Q: The target is 2-amino-3,7-dideoxy-D-threo-hept-6-ulosonate synthase from Klebsiella pneumoniae: MELGADVIKTRFTGSPEDRLIVEAAGVPVLALGGPKTGIDGYFKFVQHCMQMGAKGVAVGRNITQDPQPAKVVAGLNAIIHENATAEDAYSLYMAK

The starting binder is a nanobody: EVQLVESGGGLVQAGGSLRLSCVASGITVSEHRLAWYRQPPGNERDWVATIGPRYTLYADSVKGRFTVSRDNAKNTLYLQMNSLEPEDTATYYCWDKDTKIWGQGTLVTVSS

Computed backbone of the complex, before any changes:
Amino acid sequence: MELGADVIKTRFTGSPEDRLIVEAAGVPVLALGGPKTGIDGYFKFVQHCMQMGAKGVAVGRNITQDPQPAKVVAGLNAIIHENATAEDAYSLYMAK
Amino acid sequence: EVQLVESGGGLVQAGGSLRLSCVASGITVSEHRLAWYRQPPGNERDWVATIGPRYTLYADSVKGRFTVSRDNAKNTLYLQMNSLEPEDTATYYCWDKDTKIWGQGTLVTVSS
């Protein structure tokens, strides 16, 4: 368990009740979870988690297994660090 | 009534520059998320750039050559296009993401 640090990783559901997770934690939270079948749905989930008060997401296969991993990272950075929307991240991902 | 009116398009040789304008009415450009799209002849509209309250984003194909900006006093969005290439030939559209209103477009033709 990696909970000796001042950050908690926990699964979000995508619903407004996820705010309760952040409120109860008392420390910064990294969100786990999200849909596995589409990058557009994943960006919407990440935006939701940030809106609920998460400090970021814990990622793995959504980046490493995507055909365009650099564009996934660009989209996530826009949402997490630039306060961009999921639609903006999707635009970055799809852009030629 | 929300309106977006693009201007500044024209014929330019490769390597040249143009600045497009999008004059807005019915919204305050500083408070909205606005975007430029372009439609090459015979193709679908492609996203070019977005400007939000505190950020700008660019398609990879235009990054480093195009700059989106706004002038709040004139309620106007700009697209500065440098180092133009024939592949940039398209009708350019301004779009307000918050109201879903499109401008009517301005044609840019880049000749080799």

Numbering each chain sequentially, where do they meet?

A: On helices and loops near the target sequence's C-terminus. From the binder's CDR loops, Arg33 rests on target Thr85, Tyr55 on Ala84 and Asp88, and Leu57 on Asp88 and Leu92. Asp88 also hydrogen-bonds with Tyr55 and forms a salt bridge with binder Lys97.

In the binder's framework, Trp47 covers target Ser91, Leu92 and Ala95. Asp46 and Asp60 pair with target Lys96 and Lys71 respectively, and Ser61 shares a backbone hydrogen bond with Lys96. All structures and outcomes here are computed predictions, untested by experiment.

Q: Would R33N hurt how this binder sticks to the target?

A: Yes, it's predicted to hurt. Arg33 in CDR1 lies against target Thr85, and with asparagine the candidate has no reliable placement. A shorter, neutral side chain may lack the reach or charge this acidic neighborhood favors.

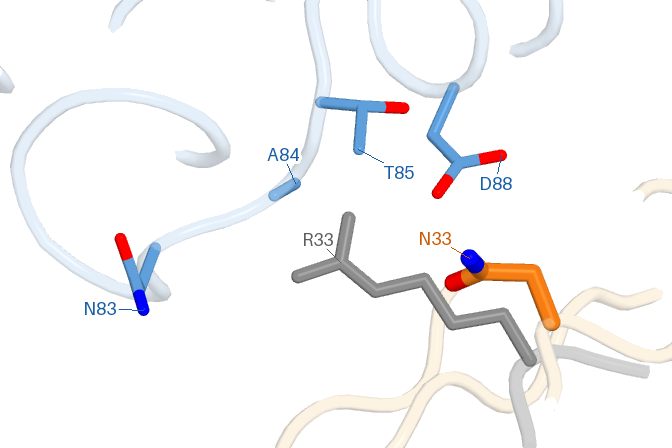
R33N near target Ala84, Thr85 and Asp88, with the old side chain gray, the new one orange and target residues blue. Only one of the repeated predictions is pictured each time, with dashes for its possible hydrogen bonds; the text goes by what most predictions agree on, which may be fewer bonds.

Q: Does T50K with K97N reduce affinity?

A: Yes, predicted affinity decreases. Originally, Thr50 in CDR2 grazes target Asp88 while Lys97 in CDR3 pairs with it. The candidate's position is uncertain, and neither substitution can be blamed alone.

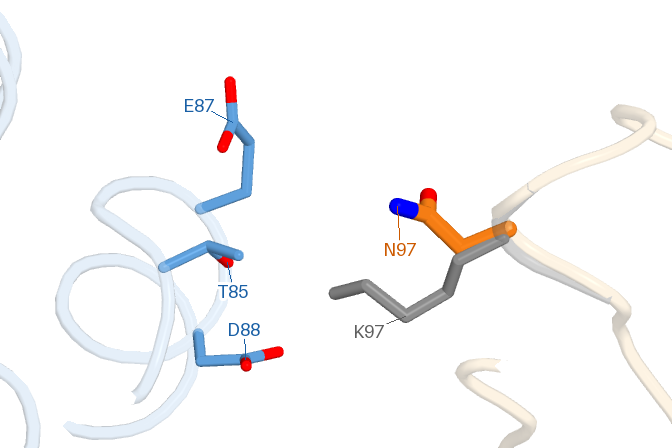
K97N laid onto the earlier design's pose, beside target Thr85, Glu87 and Asp88.

Q: How does Y55L look for binding?

A: Poor; modelled binding deteriorates, with no clear docking arrangement. Leucine lacks both the ring that this CDR2 tyrosine lays on the target and the hydroxyl suited to bonding with target Asp88, which may explain it.

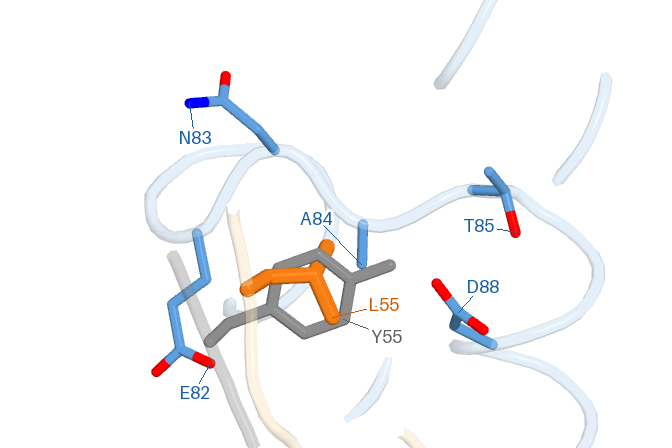
Y55L near target Glu82, Ala84 and Asp88.

Q: Would K97R weaken the binder's hold?

A: Yes, it's expected to. Arginine keeps the charge that pairs Lys97 with target Asp88, yet no dependable complex emerges, so charge alone seems insufficient here. The starting sequence remains the best design so far.

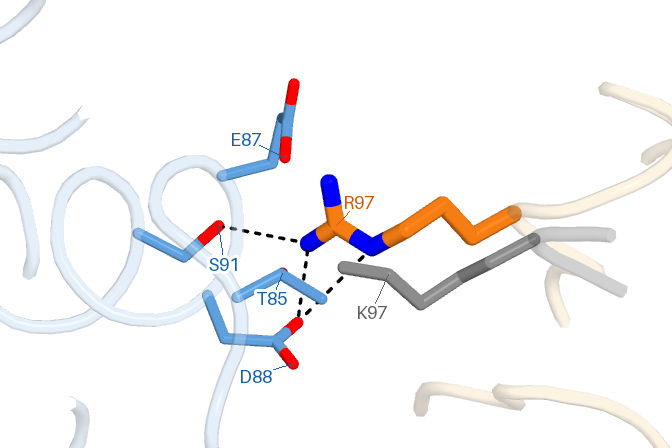
K97R near target Glu87, Asp88 and Ser91.

Q: Does H32N with K97N reduce affinity?

A: No, predicted affinity increases, and both substitutions carry forward. Position 32 in CDR1 has no stable target contact before or after, and Asn97 gives up the salt bridge to target Asp88. The contacts don't explain the gain, and neither substitution earns sole credit.

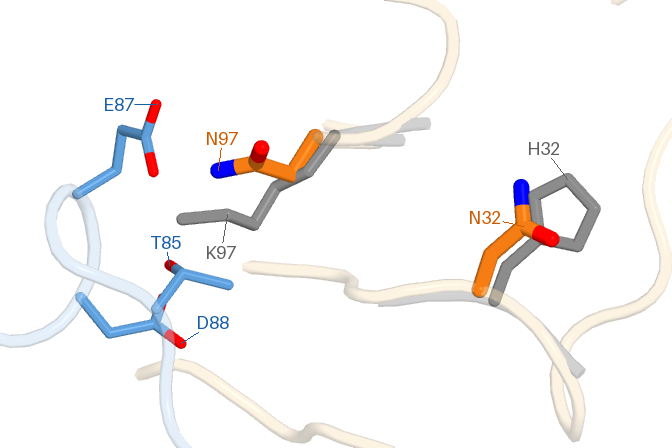
K97N and H32N, with target Thr85, Glu87 and Asp88.

Q: How does Y55M look on that background?

A: Poor; computed binding deteriorates. Tyr55 now lies against target Glu82, Ala84 and Asp88, whereas methionine only brushes Glu82, Asn83 and Asp88. The hydrogen bond to Asp88 disappears, as does binder Ser61's backbone bond to target Lys96. A flexible, nonpolar chain seems an inadequate replacement for the ring and hydroxyl.

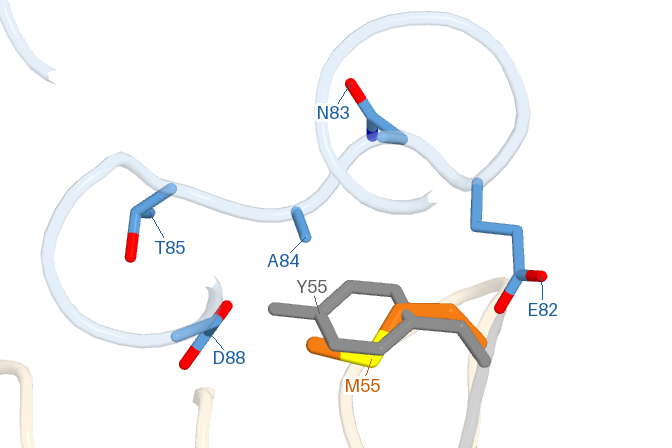
Y55M near target Glu82, Asn83, Ala84 and Asp88.

Q: Would R54G hurt binding?

A: No, it's actually predicted to help, and it joins the best design so far. Neither arginine nor glycine at this CDR2 position holds a steady target contact. Glycine might let the loop settle more comfortably, but the contacts offer no explanation.

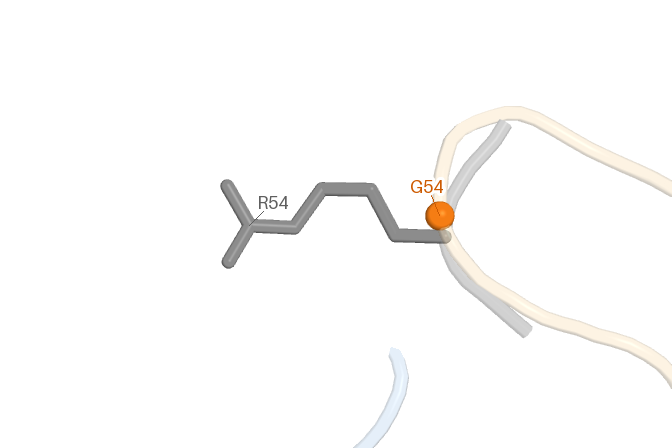
R54G, with no target residue close enough to draw.

Q: Does L57E reduce affinity?

A: Yes, predicted affinity falls sharply, leaving no convincing placement. Leu57 in CDR2 sits against target Asp88 and Leu92, so glutamate probably trades nonpolar packing for repulsion between acids.

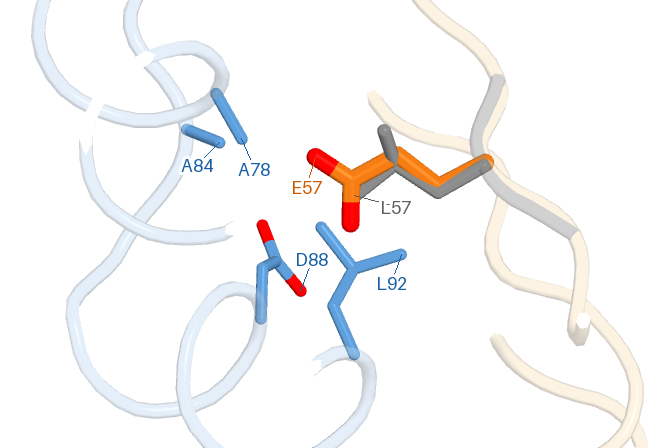
L57E laid onto the earlier design's pose, near target Ala78, Asp88 and Leu92.

Q: How does Y55H with A59W look?

A: Very poor; modelled binding deteriorates greatly, and docking is unresolved. Histidine may not reproduce Tyr55's packing and hydrogen bond to target Asp88. Tryptophan may be too bulky where CDR2's Ala59 skims target Ala95 and Lys96. Their effects can't be separated.

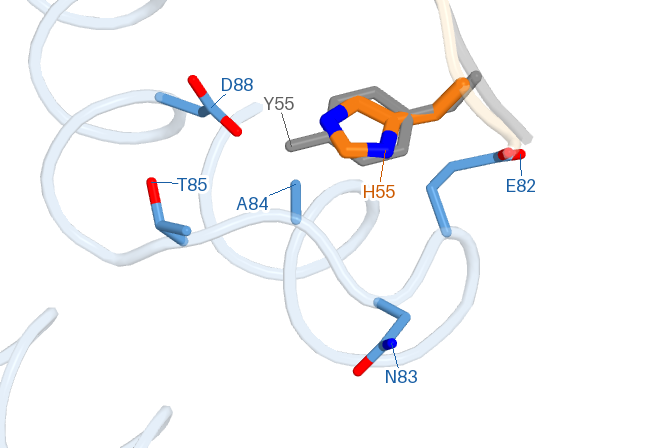
Y55H laid onto the earlier design's pose, near target Glu82, Ala84 and Asp88.

Q: Would T50V hurt how the binder sticks?

A: No, it's expected to help, so Val50 is kept. Threonine only grazes target Asp88, while valine, with a methyl replacing the hydroxyl, settles against it. Binder Tyr55 gains contact with target Asn83, binder Leu57 shifts from target Leu92 to Ala78, and Lys100 in CDR3 forms a salt bridge with target Glu87. The benefit may come from this wider adjustment.

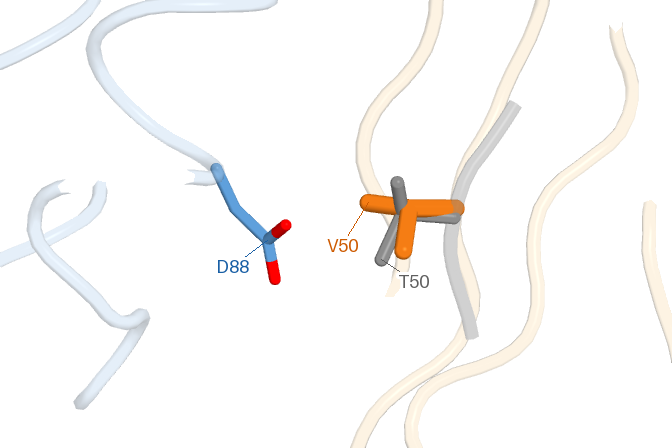
T50V beside target Asp88.

Q: Does R33G reduce affinity?

A: Yes, computed affinity drops steeply. In the best design so far, Arg33 touches target Thr85 and forms salt bridges with Glu87 and Asp88. Glycine has no side chain to do either job, which may be why the candidate can't be placed reliably.

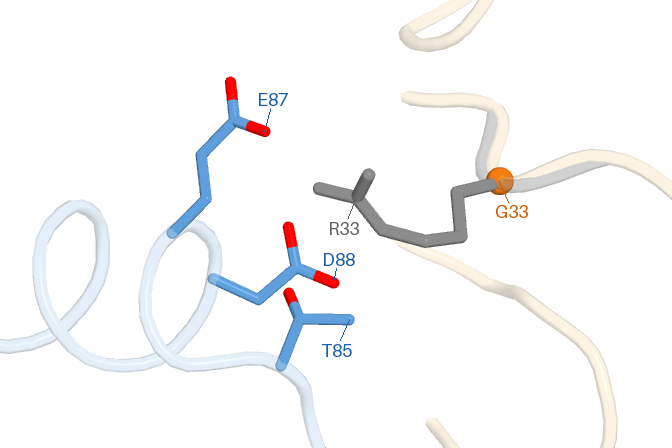
R33G laid onto the earlier design's pose, near target Thr85, Glu87 and Asp88.

Q: How does R33D with L57A look?

A: Very poor; predicted binding is much weaker, with no trustworthy arrangement. Aspartate puts a negative charge where arginine pairs with target Glu87 and Asp88, while alanine shortens the side chain meeting target Ala78 and Asp88. Either could contribute.

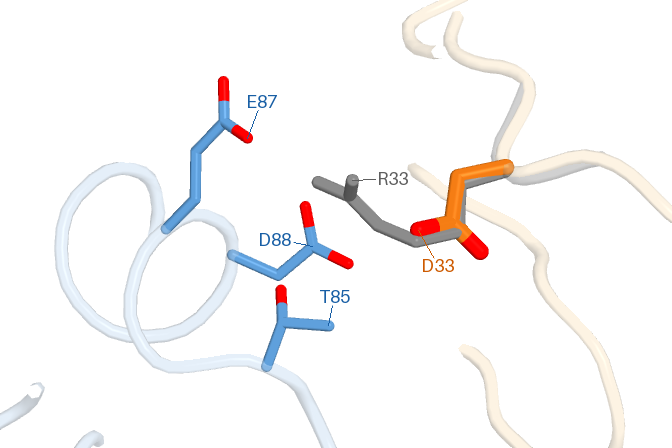
R33D laid onto the earlier design's pose, near target Thr85, Glu87 and Asp88.

Q: Would P53K hurt binding?

A: No, the prediction shows no real effect. Neither proline nor lysine at this CDR2 position engages the target consistently, which fits that result. The best design so far keeps Pro53.

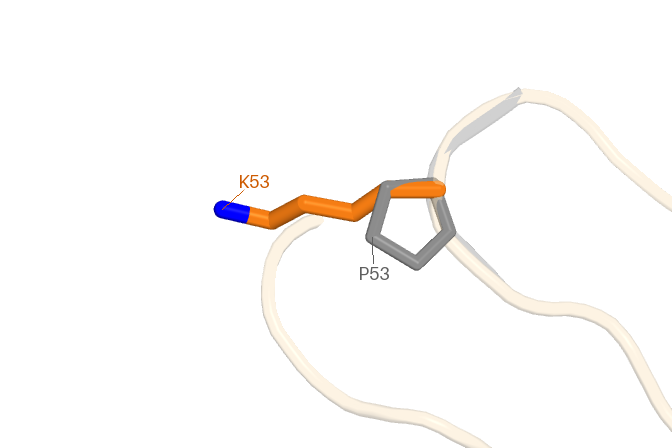
P53K, with no target residue near enough to show.

Q: Does Y55R reduce affinity?

A: Yes, modelled affinity decreases greatly, and the binder's placement becomes uncertain. Tyr55 spans target Glu82, Asn83, Ala84 and Asp88 and hydrogen-bonds to the last. Despite the nearby acids, tyrosine's shape and hydroxyl appear more useful here than positive charge.

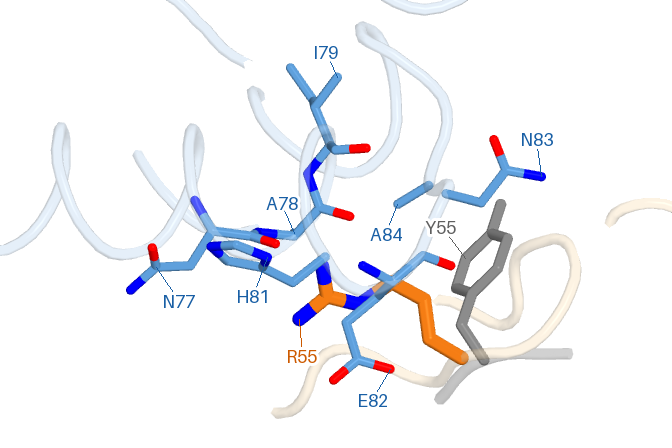
Y55R laid onto the earlier design's pose, near target Ala78, Glu82, Asn83 and Ala84.

Q: How does N97R look for binding?

A: Poor; predicted binding deteriorates. Asn97 only brushes target Glu87 and Asp88, whereas arginine leans on Glu87 and forms a salt bridge with Asp88. However, binder Arg33 loses its bridges to both acids, and binder Lys100 loses its bridge to Glu87. The new arginine seems to compete for partners already in use.

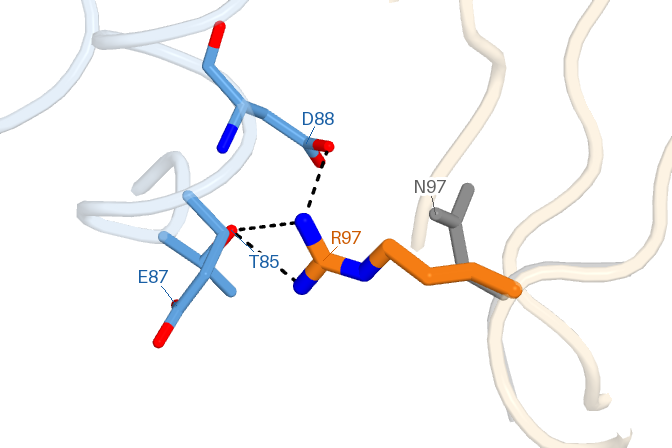
N97R near target Thr85, Glu87 and Asp88.

Q: Would V50R weaken the binder's hold?

A: Yes, it's predicted to weaken it badly, with no credible complex. Val50 fits against target Asp88, and arginine may be too large for that space despite its complementary charge.

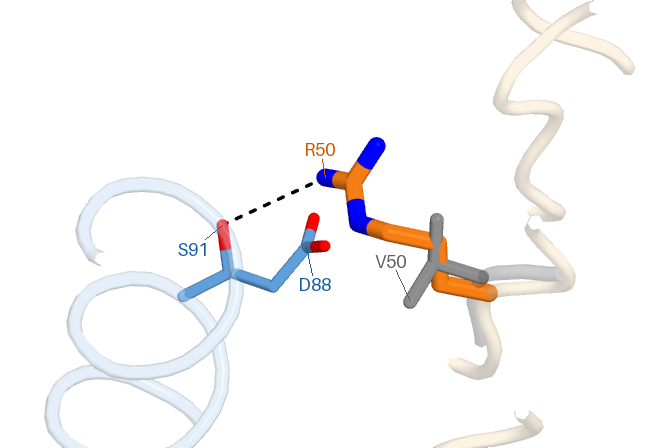
V50R near target Asp88 and Ser91.

Q: Which design is best overall?

A: The one carrying H32N, T50V, R54G and K97N: EVQLVESGGGLVQAGGSLRLSCVASGITVSENRLAWYRQPPGNERDWVAVIGPGYTLYADSVKGRFTVSRDNAKNTLYLQMNSLEPEDTATYYCWDNDTKIWGQGTLVTVSS

It is predicted to bind far better than the starting nanobody, with moderate confidence in the modelled interface.

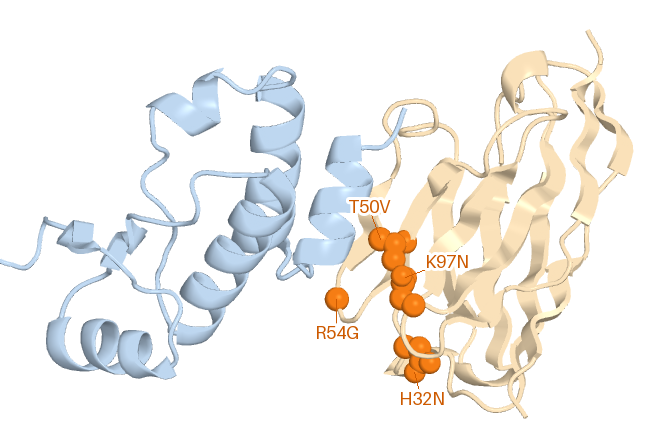
The whole final complex, with the target pale blue, the binder pale orange and side chains that differ from the start as orange spheres.

Q: What does this target want from a binder?

A: The predictions favor close packing around target Asp88, with selectively placed positive charges. On the binder, that means Arg33 reaching target Glu87 and Asp88, and Lys100 pairing with Glu87. Tyr55 supplies a ring and a hydrogen bond, Val50 a compact nonpolar side chain, and Leu57 a larger one against target Ala78 and Asp88. The framework adds aromatic Trp47, acidic Asp46 and Asp60 facing target lysines, and Ser61's backbone, though no substitution tests these.

The predictions also favor glycine at binder position 54 and asparagines together at 32 and 97. They argue against replacing Arg33 or Tyr55, putting an acid at 57, or placing arginine at 50 or 97 merely because an acid lies nearby.